# Fitting a helical minibinder to a DUF503 protein

A phenylalanine stands out as the lone aromatic side chain on the strands of this binding site, among leucines, smaller nonpolar residues and acids. Elsewhere in the site, a helix presents a lysine and an arginine. The target is a bacterial DUF503 domain-containing protein, and its partner is a 90-residue minibinder. All structures and binding outcomes here are computed predictions, and none has been measured in an experiment.

Target sequence: MHIGLLSIEFYLHGIGSLKDKRRIANSLKQKLRNKFNVAVAEIDTQHSHTWLKLEILTLANERARVESVLNKALAMVEAISDEEITDVHTDIFGV

Starting binder sequence: MNEDQFIPLLYKLIKNQDPYTLVAVLLLVQMLIDMIERELKKQGYKNKRTLKFKKGLLKVKAEIIEQLKGFPLFEEDMEMFRATKKKYSQ

A model of the two together, with the target as the first chain:
């Protein structure tokens, strides 16, 4: 059993309200959940209208399956998001 | 990352989240609990680190359910969780 974590941090240029940030975040979360069997949540940035940090969580029996899902999830975010990605972190560990 | 670092992360993931996010994390936590229980049964419940991790996951599960009770559609959210869990347990 392996757990996969993908953290993606964005800086949101020209966003002036928490309402507008939440629309961006909810769109990304819903698209990720619709395409992949993942849990997605915003962490650490809920009170910021300029920063967005999404944590993506998945699990599978094999490390290679976890790697495939996280790589595809990142590729989709890079393809569909117009927002600047400022940091990407992945971690996969066995349990 | 390891089990000891993962439990605090789960508490961050469920902080100030909508019910849809909470149900998604609950499903994942339940899948982990079920897989860990199968492994513990094979080993006769001897792995103390794995027992500790299961205990932490059970506490996270209880917290998610408690937060879901605070939303007006609690019974519908729990029905969705149970139906989805049943589908994946086949």
């Amino acid at each position: 059993m392996h757990i996969g974590l993908l953290s993606i941090e964005f800086y949101l240029h020209g966003i002036g309200s928490l309402k507008d940030k939440r629309r961006i975040a909810n769109s990304l979360k819903q698209k990720l959940r619709n395409k992949f069997n993942v849990a997605v949540a915003e962490i650490d940035t809920q009170h910021s209208h300029t920063w967005l940090k999404l944590e993506i969580l998945t699990l599978a029996n094999e490390r290679a399956r976890v790697e495939s899902v996280l790589n595809k999830a990142l590729a989709m975010v890079e393809a569909i998001s117009d927002e600047e990605i400022t940091d990407v972190h992945t971690d996969i560990f066995g349990v | 990352m390891n089990e000891d670092q993962f439990i605090p992360l789960l508490y961050k993931l469920i902080k100030n989240q909508d019910p849809y996010t909470l149900v998604a994390v609950l499903l994942l936590v339940q899948m982990l609990i079920d897989m860990i229980e199968r492994e513990l049964k094979k080993q006769g419940y001897k792995n103390k680190r794995t027992l500790k991790f299961k205990k932490g996951l059970l506490k996270v599960k209880a917290e998610i359910i408690e937060q879901l009770k605070g939303f007006p559609l609690f019974e519908e959210d729990m029905e969705m969780f149970r139906a989805t869990k049943k589908k994946y347990s086949q």

That phenylalanine is target Phe93, and binder Met1 and Phe6 rest against it. The binder's first two helices cover the target's strands, including Ile3, Leu5, Ala39, Ala41, Leu57 and Leu59, while the loop between those helices reaches toward target Lys29. Each step makes one mutation in the best design so far and is compared with that design.

## 1. Ala24Met

Binder Ala24, in helix 2, just grazes target Ala39. With methionine in its place, the design scores level with the start, and the mutation is not kept. The longer side chain brushes target Arg33 as well as Ala39, probably too lightly to add useful packing.

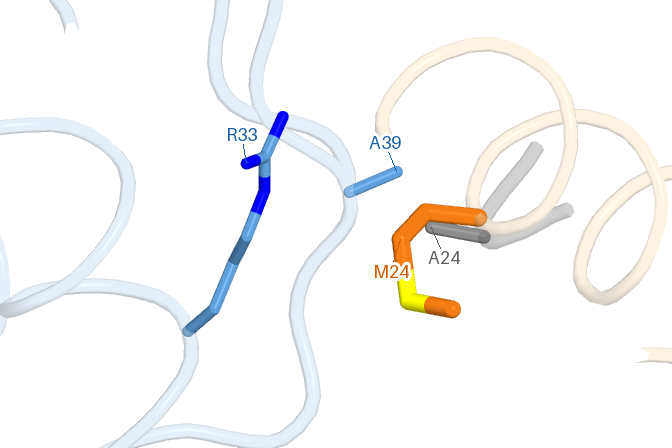
Ala24Met beside target Arg33 and Ala39, with the old side chain in gray, the new one in orange and target residues in blue. Dashes in these pictures mark polar contacts in a single prediction; the description keeps to bonds found in a majority of the models.

## 2. Leu58Lys

Binder Leu58 lies in helix 3 and has no lasting contact with the target. The calculation is indifferent to lysine here, so leucine stays. The lysine does not engage the target either. Elsewhere, binder Met35 gains contact with target Leu59 and binder Ile36 with target Met1, to no evident benefit.

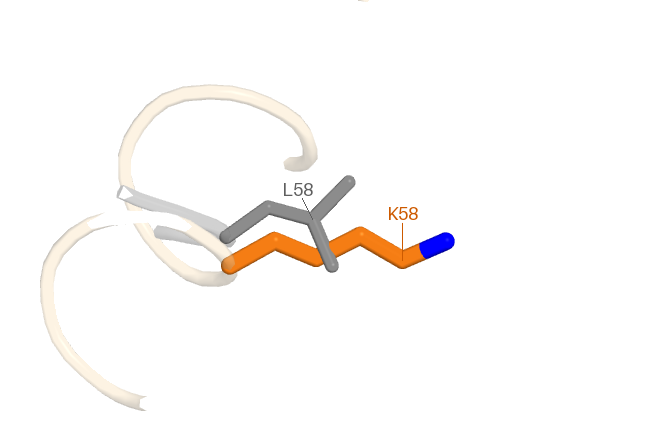
Leu58Lys, with no target residue near enough to draw.

## 3. Glu75Asp

This mutation shortens an acidic side chain in binder helix 4 that makes no regular contact with the target. Predicted binding is essentially unchanged, and glutamate remains. Aspartate keeps the charge and also stays out of the interface, which likely explains the tie.

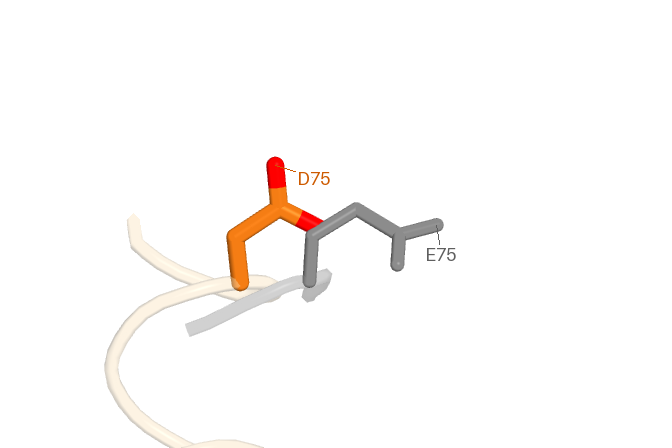
Glu75Asp, shown without target residues because none lies close by.

## 4. Thr21Tyr

Binder Thr21, in helix 2, hydrogen-bonds to target Arg33 and sits against target Ala41. The tyrosine variant scores far below the best design so far and is dropped.

The ring lies along target Ala39, Val40 and Ala41, and binder Lys12 picks up target Ile43. However, the hydrogen bond is gone, as is the salt bridge from binder Asp18 to target Lys29. A bulky ring seems to disturb this polar corner by more than its extra packing can repay.

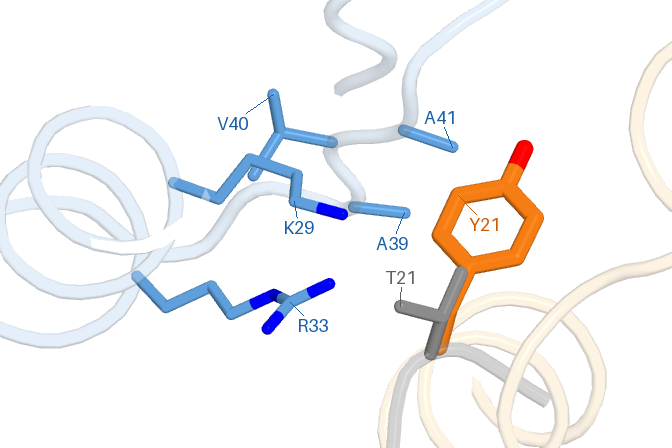
Thr21Tyr among target Lys29, Arg33, Ala39, Val40 and Ala41.

## 5. Thr21Glu

The same threonine, with its contacts to target Arg33 and Ala41, now becomes glutamate. This is predicted to impair binding, though less than tyrosine does, and threonine is retained.

The glutamate touches target Ala41 and forms a salt bridge with target Lys29, and binder Lys12 again meets target Ile43. Once more, the Arg33 hydrogen bond disappears and binder Asp18 loses Lys29. The new bridge thus appears only to replace an existing one. Both variants suggest that a small residue at position 21 best accommodates the neighboring charge pair.

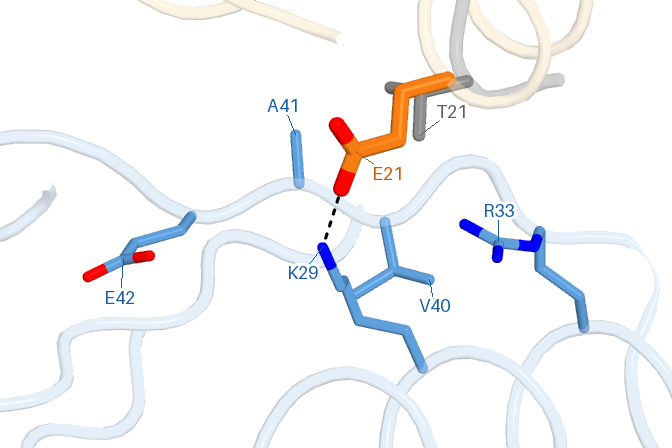
Thr21Glu with target Lys29, Arg33 and the strand from Val40 to Glu42.

## 6. Lys15Arg

Binder Lys15, in the loop after helix 1, makes glancing contact with target Gln46. Arginine scores about the same and is not carried forward. It does hydrogen-bond to the backbone of Gln46, but such a bond between loops may gain little over bonding to water.

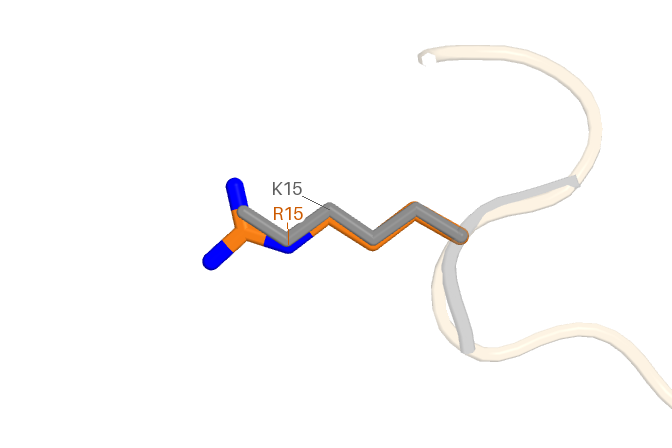
Lys15Arg, with no target residue within drawing distance.

## 7. Gln17Tyr

In the same loop, binder Gln17 hydrogen-bonds to the backbone of target Glu42. Tyrosine is strongly disfavored by the calculation, so glutamine stays. The ring finds no stable partner, and the bridge between binder Asp18 and target Lys29 is lost too. Glutamine's amide suits the backbone groups of a strand, and it may hold the loop where its neighbor can reach the lysine.

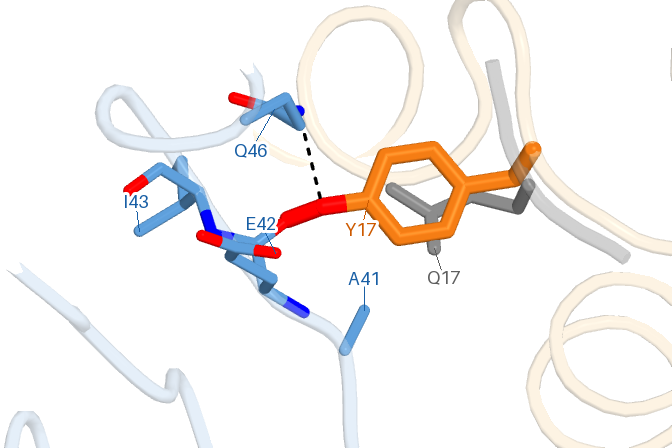
Gln17Tyr near target Ala41, Glu42, Ile43 and Gln46.

## 8. Asn2Phe

Asn2, near the binder's amino terminus, only skims target Phe93. Phenylalanine here scores below the best design so far and is set aside. Although aromatic rings can stack, this one touches Phe93 just as lightly, and binder Glu3 loses contact with target Val95. The terminus may shift, but the contacts offer only a partial explanation.

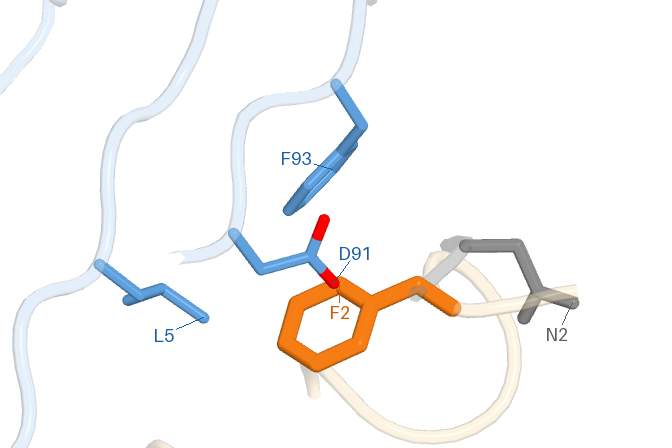
Asn2Phe alongside target Leu5, Asp91 and Phe93.

## 9. Asp18Thr

Binder Asp18 is the loop residue that pairs with target Lys29. Replacing it with threonine is predicted to impair binding severely, and the mutation is rejected.

Neutral threonine cannot form a salt bridge and holds no target contact. Farther off, binder Met31 leaves target Leu59 while binder Phe53 meets target Ile3. The same bridge disappears in steps 4, 5 and 7, so changing the aspartate itself strengthens the inference that this pair helps seat the binder.

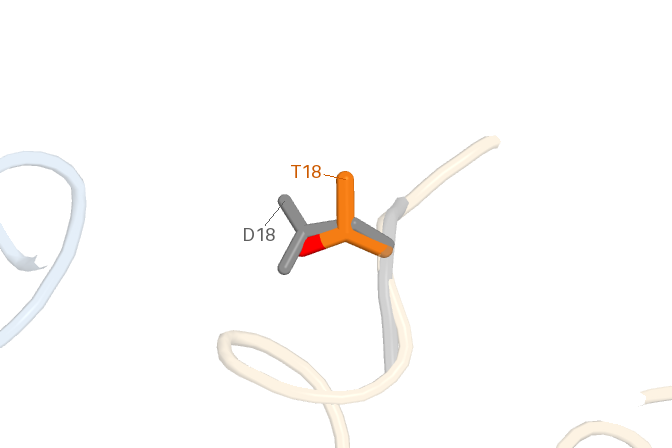
Asp18Thr, with the earlier binder overlaid on the new pose and no target residue close enough to show.

## 10. Lys12Asp

Binder Lys12, in helix 1, forms a salt bridge with target Asp44, and aspartate reverses its charge. The variant is neither favored nor disfavored, and lysine remains. The aspartate has no consistent partner, and the binder adopts a different pose. This bridge may be dispensable, although a tie between different poses says little about any single contact.

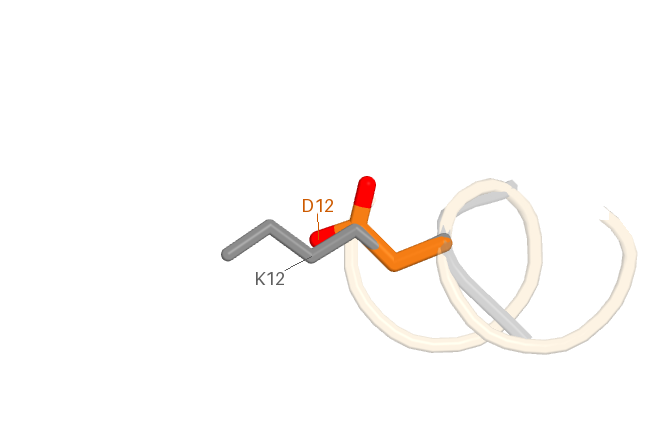
Lys12Asp, with the previous binder superimposed on the new pose and no target residue in drawing range.

## 11. Leu10Phe

Binder Leu10, also in helix 1, lightly touches target Leu57. With phenylalanine, the design scores far below the best so far, and leucine is kept.

The ring presses against Leu57, and binder Lys12 and Met35 gain contacts with target Ile43 and Leu59, respectively. Meanwhile, binder Phe6 loses target Leu57, binder Met1 loses target Leu5, and binder Glu3 loses target Val95. The larger side chain probably acts as a wedge, unsettling the beginning of the binder chain.

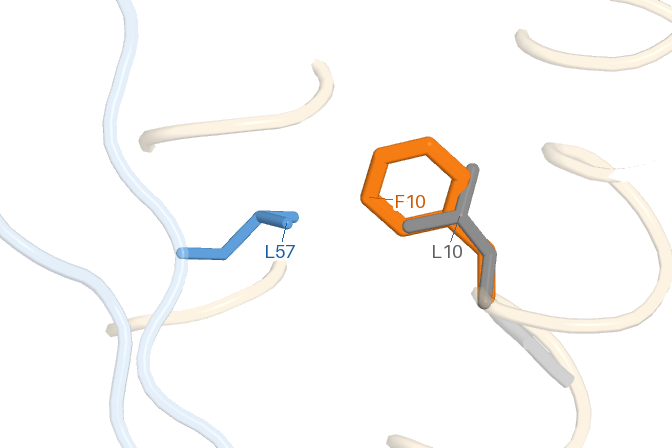
Leu10Phe next to target Leu57.

## 12. Leu13Met

One helical turn along, binder Leu13 rests on target Ile43 and Glu55. Methionine is predicted to improve binding, and this variant becomes the best design so far.

Met13 keeps Glu55 and trades Ile43 for target Ala41 and Leu57, while binder Lys12 settles against target Ile43 and Asp44. Being unbranched and flexible, methionine plausibly reaches nonpolar surface that leucine cannot. The gain comes even though binder Tyr20 and Thr21 both release target Arg33, which suggests that the lost hydrogen bond is not the main cost in steps 4 and 5.

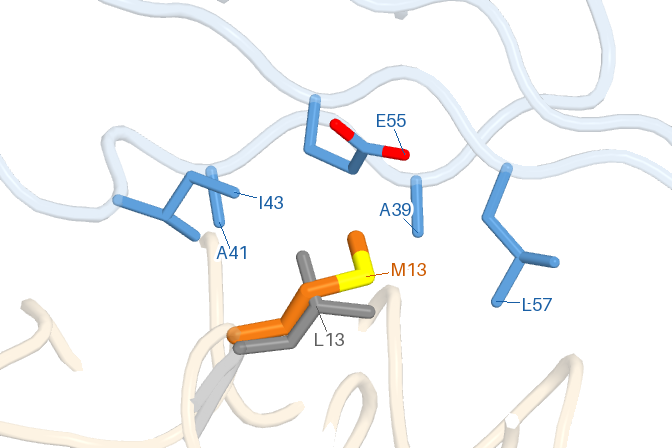
Leu13Met with target Ala39, Ala41, Ile43, Glu55 and Leu57.

## 13. Leu28Ala

In the design carrying Met13, binder Leu28 of helix 2 contacts target Val38, Ala39, Leu57 and Leu59. Trimming it to alanine leaves predicted binding about where it is, and the mutation is not adopted. Alanine retains only Leu57, while binder Thr21 regains its hydrogen bond to target Arg33. That bond might offset the lost packing, but the contacts do not clearly explain the tolerance.

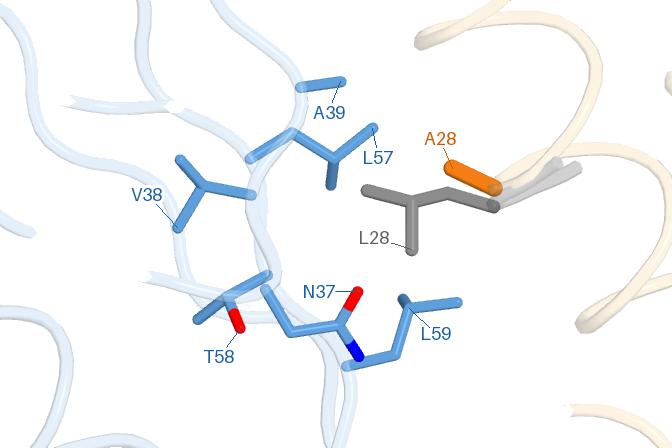
Leu28Ala facing target Asn37 to Ala39 and Leu57 to Leu59.

## 14. Leu27Val

Next door in helix 2, binder Leu27 has no persistent contact with the target. Valine is favored by the calculation and joins Met13 in the best design so far.

Val27 itself only brushes target Asn37, but binder Tyr20 returns to target Arg33 and binder Val25 closes onto target Ala39. The benefit is probably indirect, with the smaller side chain letting helix 2 sit more snugly.

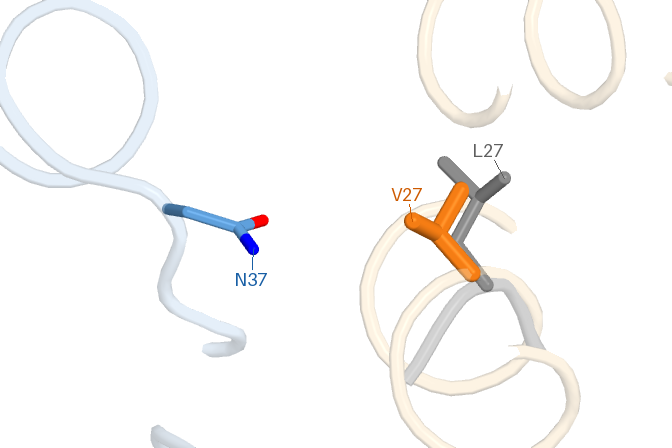
Leu27Val near target Asn37.

## 15. Glu3Leu

Binder Glu3, at the beginning of helix 1, leans on target Val95. Leucine scores on a par with the best design so far, so glutamate stays. A nonpolar side chain might seem a natural match for valine, yet the leucine keeps no contact with the target. This contact alone apparently contributes little, so its loss is unlikely to account for steps 8 and 11.

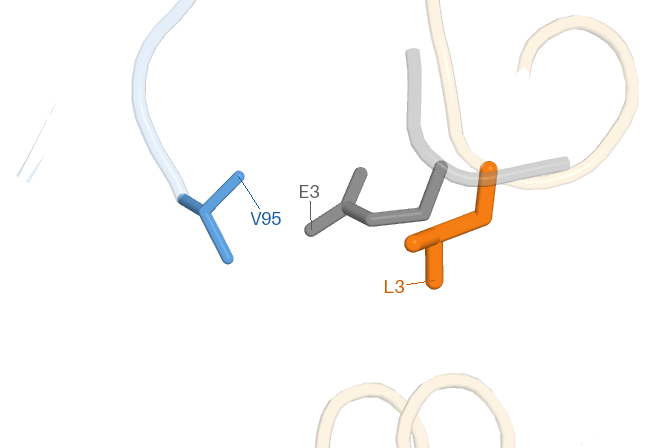
Glu3Leu beside target Val95.

## 16. Leu10Arg

Binder Leu10, still in slight contact with target Leu57, now becomes arginine. The calculation heavily disfavors this mutation, and it is discarded. Arginine finds no lasting partner, and the binder takes a different pose. Phenylalanine and arginine differ in chemistry but are both larger than leucine, so limited room is a plausible shared cause, perhaps compounded here by a charge in nonpolar surroundings.

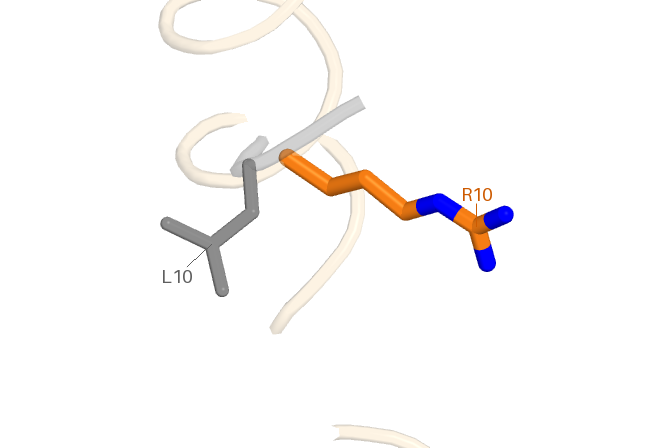
Leu10Arg, with the earlier binder placed on the new pose and no target residue near enough to appear.

## 17. Leu9Lys

Binder Leu9, in helix 1, lies against target Leu5 and Glu55. Lysine makes no appreciable difference to predicted binding and is not kept. It preserves both contacts and adds a salt bridge to Glu55. Its hydrocarbon stem likely stands in for leucine, while the cost of taking the charges partly out of water may cancel the bridge's benefit.

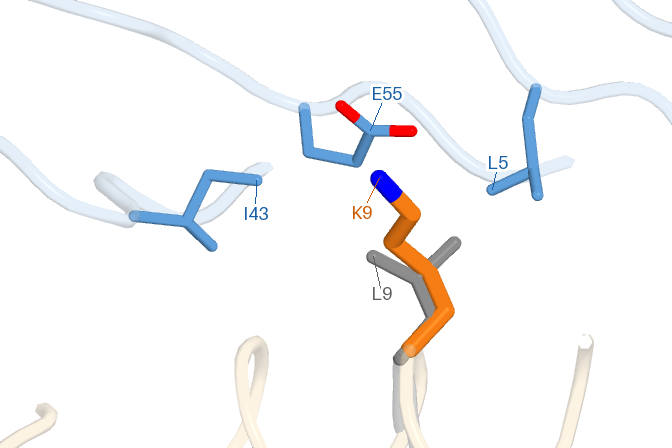
Leu9Lys with target Leu5, Ile43 and Glu55.

## The final design and what the target wants

The best design overall comes from step 14 and carries Leu13Met and Leu27Val. It scores far above the start, and its interface is predicted with confidence.

Final binder sequence: MNEDQFIPLLYKMIKNQDPYTLVAVLVLVQMLIDMIERELKKQGYKNKRTLKFKKGLLKVKAEIIEQLKGFPLFEEDMEMFRATKKKYSQ

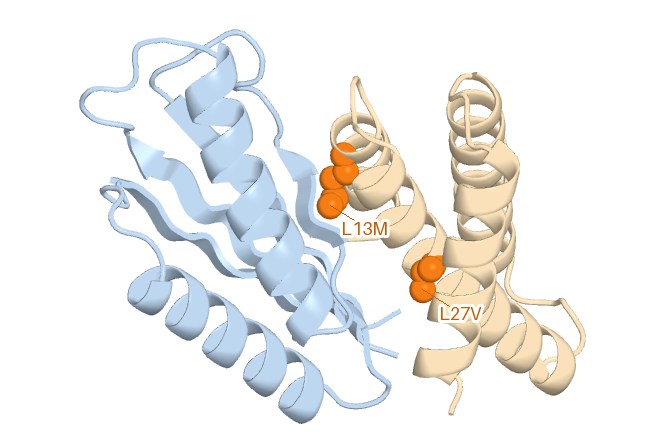
The whole final complex, with the target in pale blue, the binder in pale orange and the side chains from Leu13Met and Leu27Val as orange spheres.

The predictions favor a nonpolar face laid across the target's strands. Binder Met1 and Phe6 cover target Leu5 and Phe93, and helix 2 covers the surface around target Ala39 and Leu59, although several of these binder residues are untested. Flexible methionine is preferred to leucine at binder position 13, where it reaches target Ala39, Ala41, Glu55 and Leu57 in the final complex. Compact valine is preferred at position 27, apparently for its effect on neighboring contacts.

Beside that face, the predictions favor a precise polar arrangement: binder Gln17 bonded to the backbone of target Glu42, binder Asp18 paired with target Lys29, and a small threonine at binder position 21, which also hydrogen-bonds to Lys29 in the final complex. Binder positions 3, 9, 12, 15, 24 and 28 tolerate the substitutions tried without gaining from them, as do 58 and 75 outside the interface.

The calculations argue against phenylalanine at binder position 2, side chains bulkier than leucine at position 10, and changes at 17, 18 or 21 that separate Asp18 from target Lys29. An added ring or salt bridge is not enough to improve predicted binding, so each is best judged together with what happens to the contacts around it.